Editing a minibinder against a Corynebacterium transglutaminase-like protein

The target, a transglutaminase-like superfamily protein from Corynebacterium: MHLDAEFLSPTTFIDADHPDIIALAAALAGDTPAETVRNIFVFVRDRITHPADTGGTHVAVSASDALRTREGLSYAQAHLLVALYRAAGIPAALRYQQVQAASGALVLRGVATVWAPGLSGTGGFLLVDPRYPENHPRHSGNFWQTRALQPPFERNLPMIHTDVAPAVAGILTRATDAQSLLRAGVPGTL

The starting design, a 66-residue minibinder: MRRSREDRREAREFLRERGLPQIRTEDDLIAFVREILAEVGPDPEKLREALRRRIPEAFLRLFFGR

Co-folded model of the target and the binder:
């Protein structure tokens, strides 16, 4: 199977070539690719806080900014996952989920997908979402479990994005307050 | 919980034995790895090999939960 080089390449906000990203990815690397996938996932899940939990107002956009501040919305946490995976030599990309906010509005969440054939039952990309704590009731003992999506409105959007979707990048770079962005949501259609 | 007394003791002994400043935070350890990166370059295999020789496993367990 041939994967596009874009799955390993840094971009503006997935800054996999940033020295802090390279250094951290090397420190998290395990003895096998599967261990490296797990170690990177666990770091982001456990070390990067979410503004909904903390009341924080910073809107991280780049992976290195999310790392420096230790805080990010779903988008920046996914940017950091993908950057760390690429720096470790593991193909990765972004995906988006349409979810329903408490208001009833359909909004986007960012998640990551990572090449992990040893972990994936289908021999391919694994969808990973660092928002869930290790002991969350939906975990089946696998660290890569994602939020249960509630049909008919909640779904994984089908496109795999090797870079941040332009609409998402635009909204994140213009936002000045993570709490306001959480309340408004990023529109759930790309 | 993610920090054990044994891991802290090993980390302190490593630094003391080499006359290095104390590494107190994740940022300090990342900065130390960046110095190694500058010396050996970004090749993942070479960098991993250098880390295994220069950073005790206790540091990695202490700061990153490995």
């Amino acid at each position: 199977m041939h994967l596009d080089a874009e799955f390993l390449s840094p971009t503006t906000f997935i800054d996999a070539d940033h020295p802090d990203i390279i250094a951290l990815a090397a420190a998290l690397a395990g003895d096998t690719p599967a261990e490296t996938v797990r170690n990177i996932f666990v770091f982001v899940r456990d070390r990067i806080t979410h503004p909904a939990d903390t009341g924080g107002t910073h809107v991280a956009v780049s992976a290195s900014d999310a790392l420096r501040t230790r805080e990010g919305l779903s988008y920046a946490q996914a940017h950091l996952l993908v950057a760390l995976y690429r720096a470790a030599g593991i193909p990765a990309a972004l995906r988006y989920q349409q979810v329903q906010a408490a208001s009833g509005a359909l909004v986007l969440r960012g998640v990551a997908t990572v090449w992990a054939p040893g972990l994936s039952g289908t021999g391919g990309f694994l969808l990973v979402d660092p928002r869930y704590p290790e002991n969350h009731p939906r975990h089946s003992g696998n660290f890569w479990q994602t939020r249960a999506l509630q049909p008919p409105f909640e779904r994984n959007l089908p496109m795999i994005h090797t870079d941040v979707a332009p609409a998402v990048a635009g909204i994140l770079t213009r936002a000045t307050d993570a709490q306001s962005l959480l309340r408004a949501g990023v529109p759930g259609t790309l | 919980m993610r920090r054990s007394r044994e891991d802290r003791r090993e980390a302190r002994e490593f630094l003391r034995e080499r006359g290095l400043p104390q590494i107190r935070t994740e940022d300090d350890l990342i900065a130390f790895v960046r110095e190694i990166l500058a010396e050996v370059g970004p090749d993942p295999e070479k960098l991993r090999e250098a880390l295994r020789r220069r950073i005790p496993e206790a540091f990695l367990r202490l700061f990153f939960g490995r």

The site centred on a target helix rich in alanine and leucine, running from Pro19 to Leu28. The binder's second, third and fourth helices covered it with nonpolar side chains. At the rim, binder Glu26 and Asp27 formed salt bridges with target Arg70, Glu26 also paired with target Arg47, and binder Arg34 paired with target Asp20.

Nothing was measured in a lab: every structure and every outcome was computed. Each mutant was made by editing the best design so far.

Mutant 1. Per the model, Arg2Ala + Arg3Phe + Leu60Phe probably lowered affinity for the target sharply. Binder Arg2 and Arg3, in the first helix, had no lasting contact with the target, and Leu60, in the fourth, only grazed target Ala27. The mutant could not be placed reliably on the target. A bulky ring at position 60 may have disturbed the packing, but none of the edits was tested alone. All were dropped.

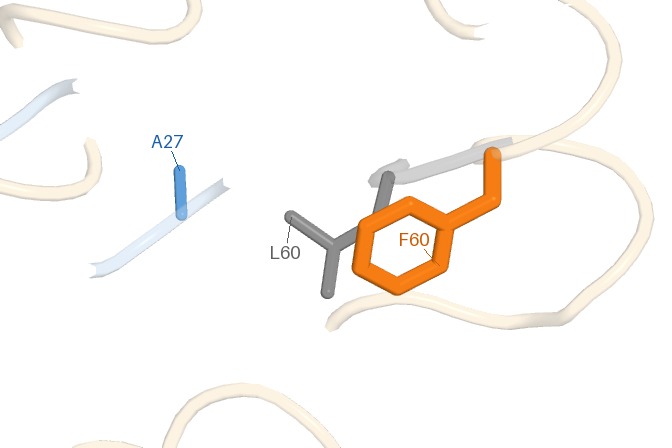
Leu60Phe beside target Ala27, with the old side chain in gray, the new one in orange and the target in blue. These views use one predicted model apiece and draw its polar contacts as dashes; a bond that most other predictions lack is treated as absent in the text.

Mutant 2. Against the target, the Leu60Ile form was predicted to perform far better than the starting design. Isoleucine, like leucine, only brushed target Ala27, while binder Leu51 shifted from target Ala26 to Ala27. Branching nearer the backbone may have adjusted how the binder's helices settled together, although the contacts did not explain so large a gain. The edit was kept.

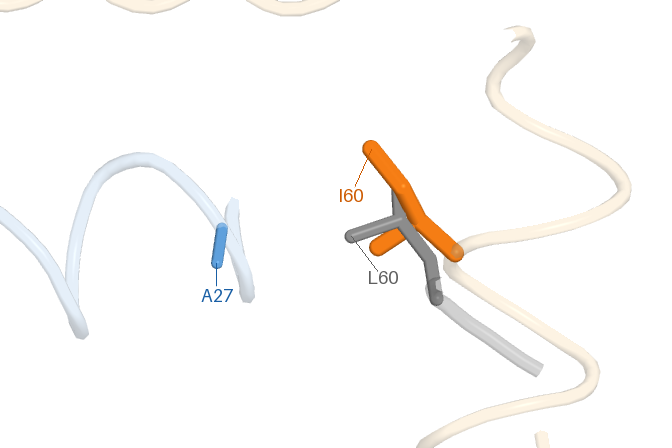
Leu60Ile beside target Ala27.

Mutant 3. Versus the best design so far, Asp27Trp + Phe63Asp + Gly65Asp was predicted to be much the weaker binder. Binder Asp27, in the second helix, had paired with target Arg70, while Phe63 in the fourth helix and Gly65 in the tail lightly touched target Arg47. No dependable binding arrangement emerged. Losing the salt bridge or swapping a nonpolar ring for a charge could each have hurt, and the set was discarded.

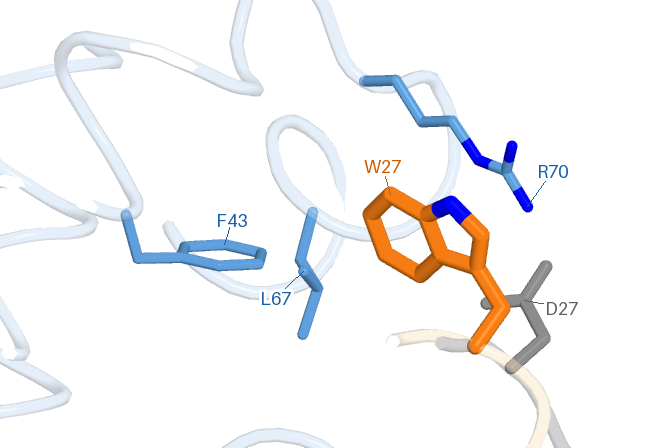
Asp27Trp with target Phe43, Leu67 and Arg70.

Mutant 4. The Asp27Glu mutant's affinity was estimated to be far lower than that of the best design so far. Glutamate preserved the negative charge that had paired with target Arg70 and added just one methylene group, yet the binder no longer had a convincing position on the target. This suggested that the length and geometry of aspartate mattered here, and that charge alone was not enough. Asp27 stayed.

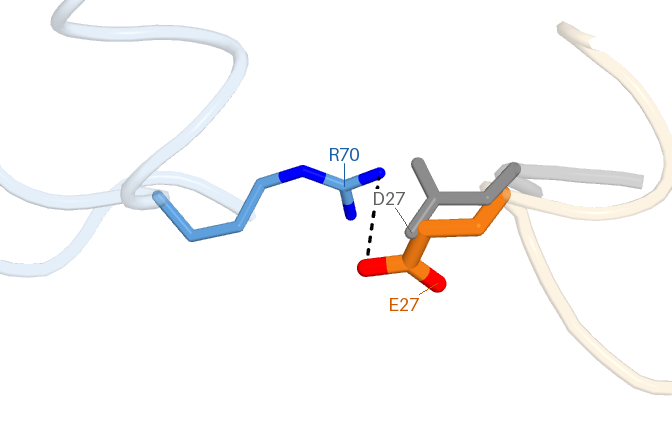
Asp27Glu beside target Arg70.

Mutant 5. Per the model, Leu37Met + Phe64Leu probably boosted affinity greatly. In the second helix, Met37 retained leucine's contacts with target Pro19 and Ile22 and added Ala23. In the fourth, Leu64 still lay against target Ala27 and Leu28, but gave up phenylalanine's contacts with Leu24 and Phe43 and its backbone hydrogen bond to Arg47. Elsewhere, binder Glu26 reached target Phe43, and binder Pro42 reached target Ile22. A flexible methionine and a smaller leucine may have let the surfaces fit more closely, though neither could be credited separately. Both were carried forward.

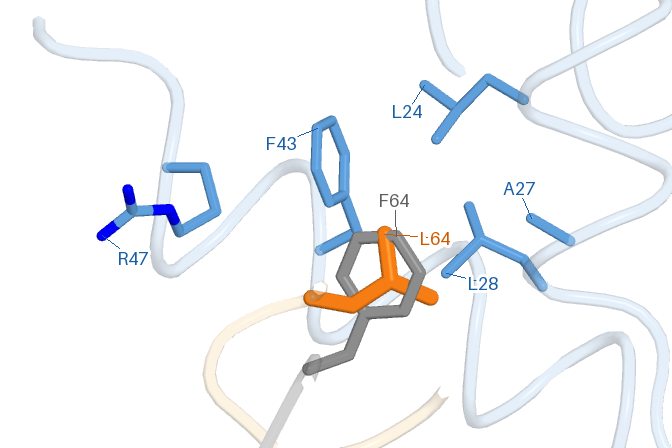
Phe64Leu with target Leu24, Ala27, Leu28, Phe43 and Arg47.

Mutant 6. The Met37Phe form was predicted to perform far worse than the best design so far. Methionine had rested against target Pro19, Ile22 and Ala23, and with phenylalanine no trustworthy complex was found. Since both leucine and methionine had been accommodated, the likely problem was the ring's bulk and rigidity. Met37 was retained.

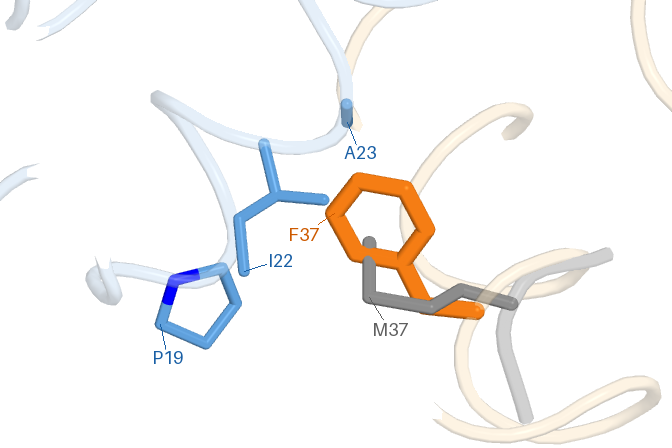
Met37Phe laid onto the earlier design's pose, with target Pro19, Ile22 and Ala23.

Mutant 7. Versus the best design so far, Ile30Val + Val33Ser was expected to bind much more weakly. In the second helix, Ile30 had covered target Asp20 and Leu24, and Val33 had covered target Ala23. The mutant's placement was too uncertain to read new contacts. Shortening one side chain and making the other small and polar plausibly thinned this nonpolar face. Neither edit was kept.

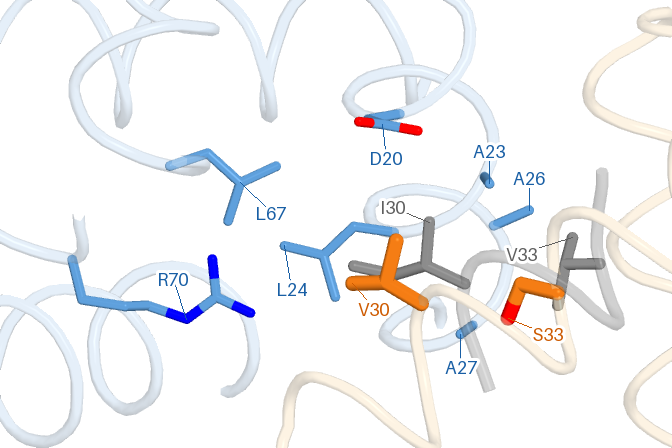
Ile30Val + Val33Ser with target residues including Asp20, Ala23, Leu24 and Ala27.

Mutant 8. The Pro44Trp mutant's affinity was estimated to be far below that of the best design so far. Early in the third helix, Pro44 had touched target Ala88, whereas tryptophan spread over Ala25, Ala26, Ala29, Ala87 and Ala88. Binder Arg48 and Leu51 gained contact with target Ala26, but binder Met37, Pro42 and Leu51 lost target Ala23, Ile22 and Ala27, respectively. The large ring seemed to win its own contacts by displacing its neighbours, and it was rejected.

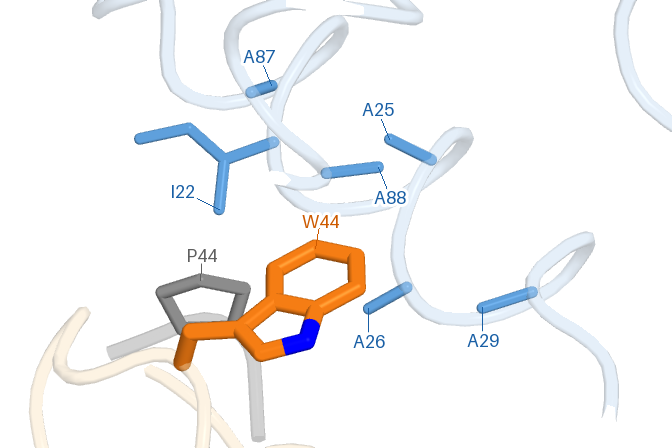
Pro44Trp with target Ile22, Ala25, Ala26, Ala29, Ala87 and Ala88.

Mutant 9. Per the model, Pro44Val + Glu45Arg + Arg66Leu probably raised affinity. Val44 exchanged proline's contact with target Ala88 for Ala25 and Ala26, while its neighbour at position 45 made no consistent contact before or after. At the binder's tail, Arg66 had by then no stable partner, whereas Leu66 settled against target Leu28, Asn39 and Val42. Binder Arg48 gained a hydrogen bond to the backbone of target Ala29, and binder Ile60 lost contact with target Ala27. Added nonpolar packing was a plausible cause, but the edits were not separated. All were carried forward.

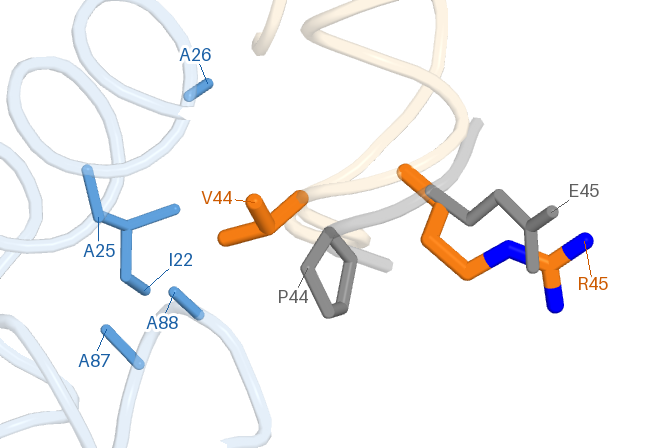
Pro44Val + Glu45Arg with target Ile22, Ala25, Ala26, Ala87 and Ala88.

Mutant 10. The Ile30Arg + Leu51Ile form was modelled as performing worse than the best design so far. Arg30 kept isoleucine's contact with target Leu24 and traded Asp20 for Leu67, but brought a positive charge close to target Arg70. In the third helix, position 51 moved from target Ala27 to Ala26, and binder Leu29 also lost Ala27. Charge repulsion, altered packing or both may have been responsible. The pair was dropped.

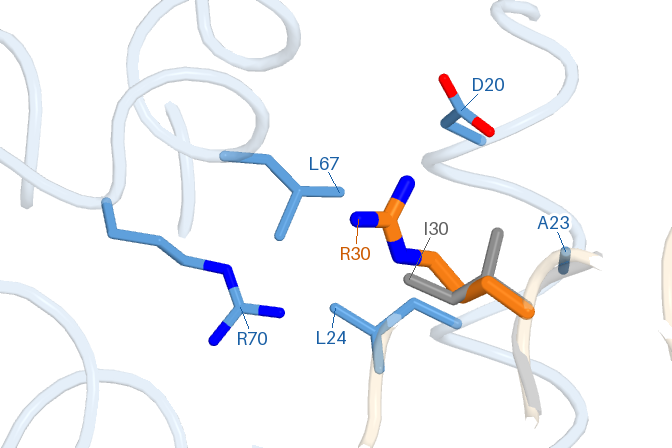
Ile30Arg with target Asp20, Ala23, Leu24, Leu67 and Arg70.

Mutant 11. Versus the best design so far, Arg52Val was predicted to be about as good a binder. Arg52, in the third helix, had hydrogen-bonded to the backbone of target Ala29, while valine found no regular partner. Binder Arg48 exchanged its bonds with target Gly30 and Asp31 for one to the Ala27 backbone, and binder Val44 picked up target Ile22 and Ala87. The lost bonds were apparently either minor or compensated. Arg52 stayed.

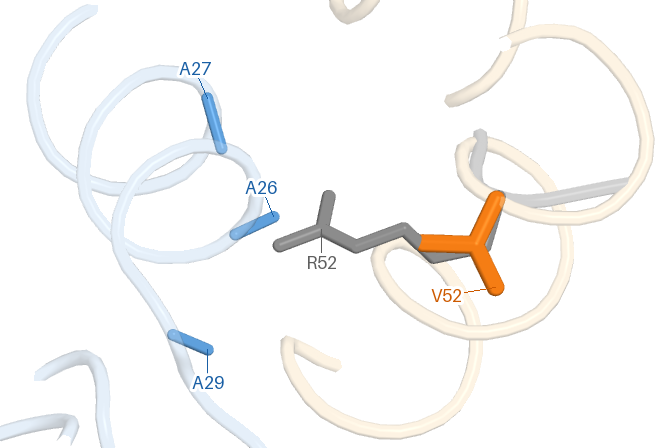
Arg52Val with target Ala26, Ala27 and Ala29.

Mutant 12. The affinity of Arg48Met + Leu64Tyr was estimated to be far lower than that of the best design so far. Arg48, in the third helix, had hydrogen-bonded to the backbone of target Ala29 and Gly30 and paired with Asp31. Methionine merely rested on target Ala26 and Ala29. Binder Leu64 had by then regained target Phe43 and Arg47, and tyrosine kept all its contacts while adding Leu24. Binder Val44 gained target Ala87 and Ala88, but binder Leu66 lost target Leu28. Missing polar bonds or crowding by the hydroxyl-bearing ring could have caused the fall. Both edits were discarded.

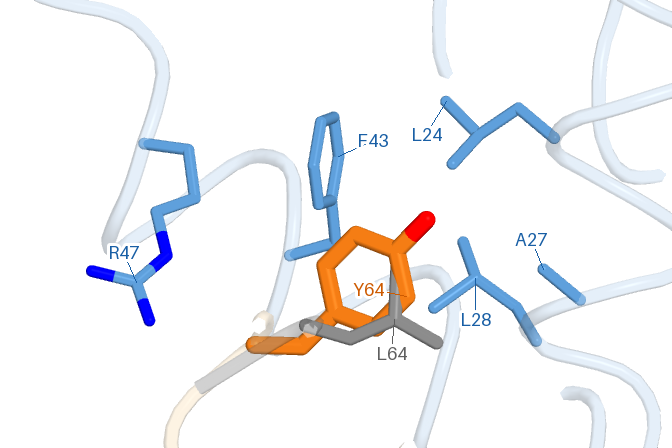
Leu64Tyr with target Leu24, Ala27, Leu28, Phe43 and Arg47.

Mutant 13. Per the model, Arg52Glu probably left affinity about unchanged. Glutamate lost the hydrogen bond to target Ala29 and sat near the similarly charged Asp31. Binder Arg48 again traded its bonds with target Gly30 and Asp31 for one to the Ala27 backbone. With valine and a reversed charge both tolerated, position 52 appeared to contribute little. The edit was not adopted.

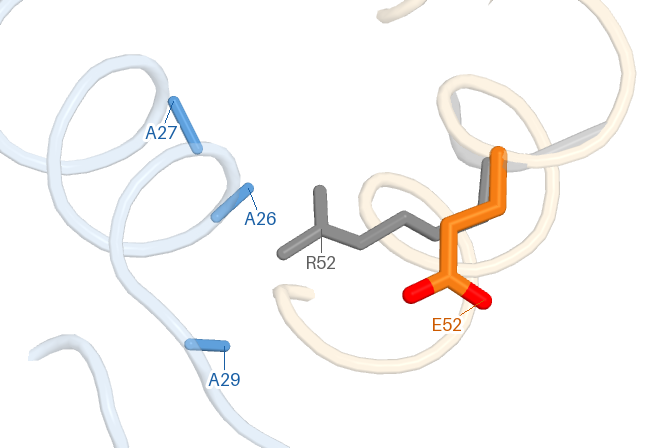
Arg52Glu with target Ala26, Ala27 and Ala29.

Mutant 14. The Arg48Asn form was predicted to perform on a par with the best design so far. Asparagine gave up target Gly30 and the salt bridge to Asp31, but still touched Ala29 and hydrogen-bonded to the backbone of Ala26 and Ala29. The salt bridge therefore looked dispensable. Backbone hydrogen bonding may have mattered more, although methionine, which lacked it, was never tried alone. Arg48 remained.

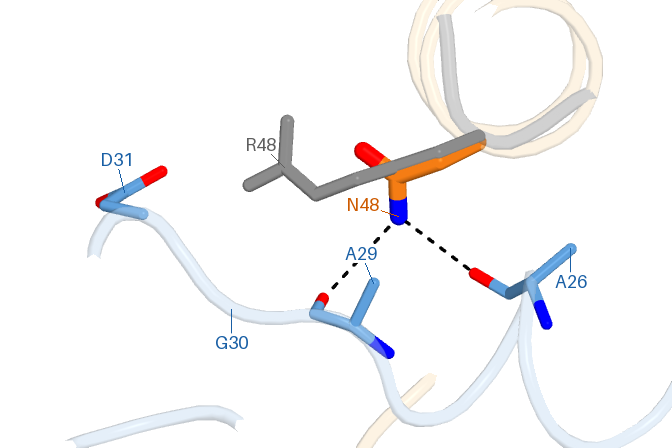
Arg48Asn with target Ala26, Ala29, Gly30 and Asp31.

Mutant 15. Versus the best design so far, Gly65Thr was expected to bind about equally well. Glycine and threonine both only skimmed target Arg47 from the binder's tail. Binder Glu57 no longer sat close to the like charge of target Glu35, with no evident benefit. The position seemed to have room for a small side chain, but the edit was not kept.

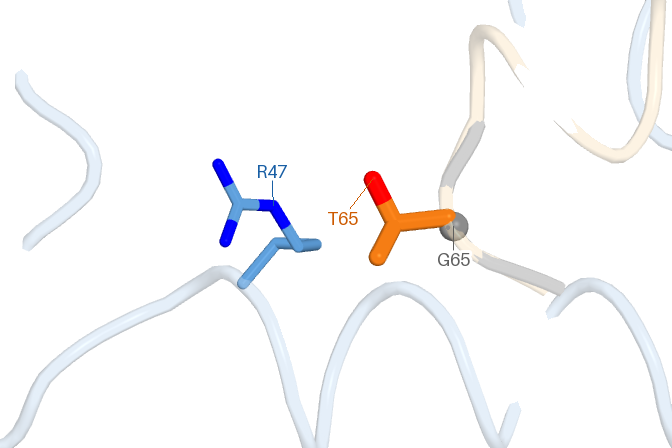
Gly65Thr beside target Arg47.

Mutant 16. The affinity of Arg34Glu + Leu64Gln was estimated to be much lower than that of the best design so far. Arg34, in the second helix, had touched target Pro19 and paired with Asp20, while Leu64 had covered target Ala27, Leu28 and Phe43. No reliable complex was obtained. An acid facing an acid and a polar amide on a nonpolar patch were both plausible causes. The pair was rejected.

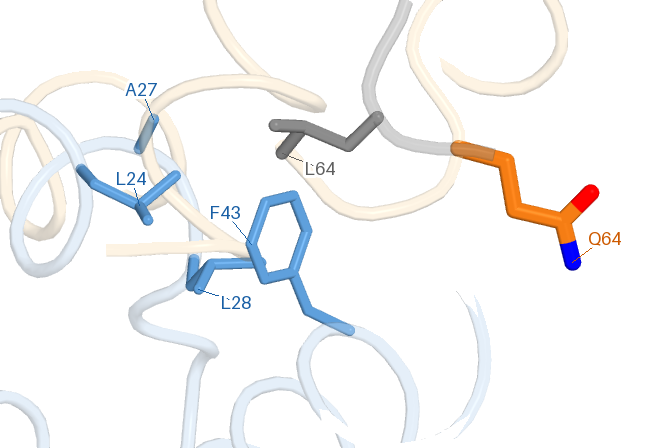
Leu64Gln laid onto the earlier design's pose, with target Leu24, Ala27, Leu28 and Phe43.

Mutant 17. Per the model, Arg34Lys probably did not alter affinity appreciably. Lysine lost arginine's packing against target Pro19 but preserved the salt bridge to Asp20, suggesting that either positive side chain could serve here. Arg34 was left in place.

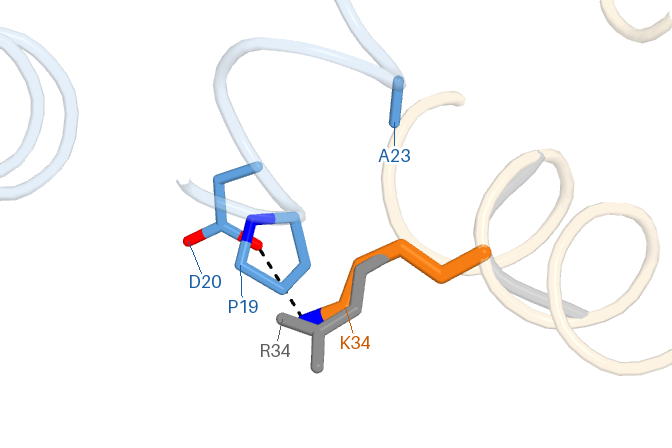
Arg34Lys with target Pro19, Asp20 and Ala23.

The best design overall was mutant 9, which carried Leu37Met + Pro44Val + Glu45Arg + Leu60Ile + Phe64Leu + Arg66Leu and was predicted to bind far better than the start.

Its sequence: MRRSREDRREAREFLRERGLPQIRTEDDLIAFVREIMAEVGPDVRKLREALRRRIPEAFIRLFLGL

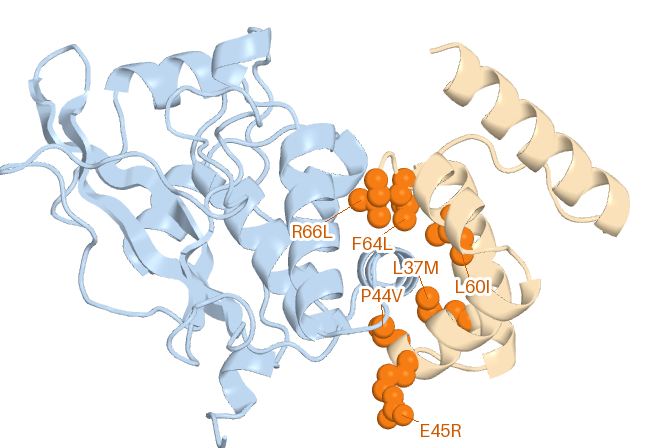
The whole final complex, with the target in pale blue, the binder in pale orange and the side chains that differ from the start as orange spheres.

For this target, the predictions favored medium-sized nonpolar side chains over the alanine-rich helix. Binder Leu29, Ile30, Val33, Met37, Val44, Leu47 and Leu51 supplied that cover, and Leu64 and Leu66 extended it to target Leu28, Val42 and Phe43. Isoleucine was strongly preferred to leucine at binder position 60 despite little direct contact, and was the only gain traced to a single edit.

At the rim, the favored design paired binder Glu26 with target Arg47, aspartate specifically at binder position 27 with target Arg70, and a positive charge at binder position 34 with target Asp20. Binder position 48 accepted arginine or asparagine, both bonding to the target's backbone, while positions 52 and 65 tolerated the single edits tried.

The predictions argued most clearly against glutamate at binder position 27 and large aromatic rings at 37 and 44. On the less certain evidence of combined edits, they also disfavored shrinking positions 30 and 33, placing like charges opposite target Asp20 or Arg70, and putting polar groups at binder position 64.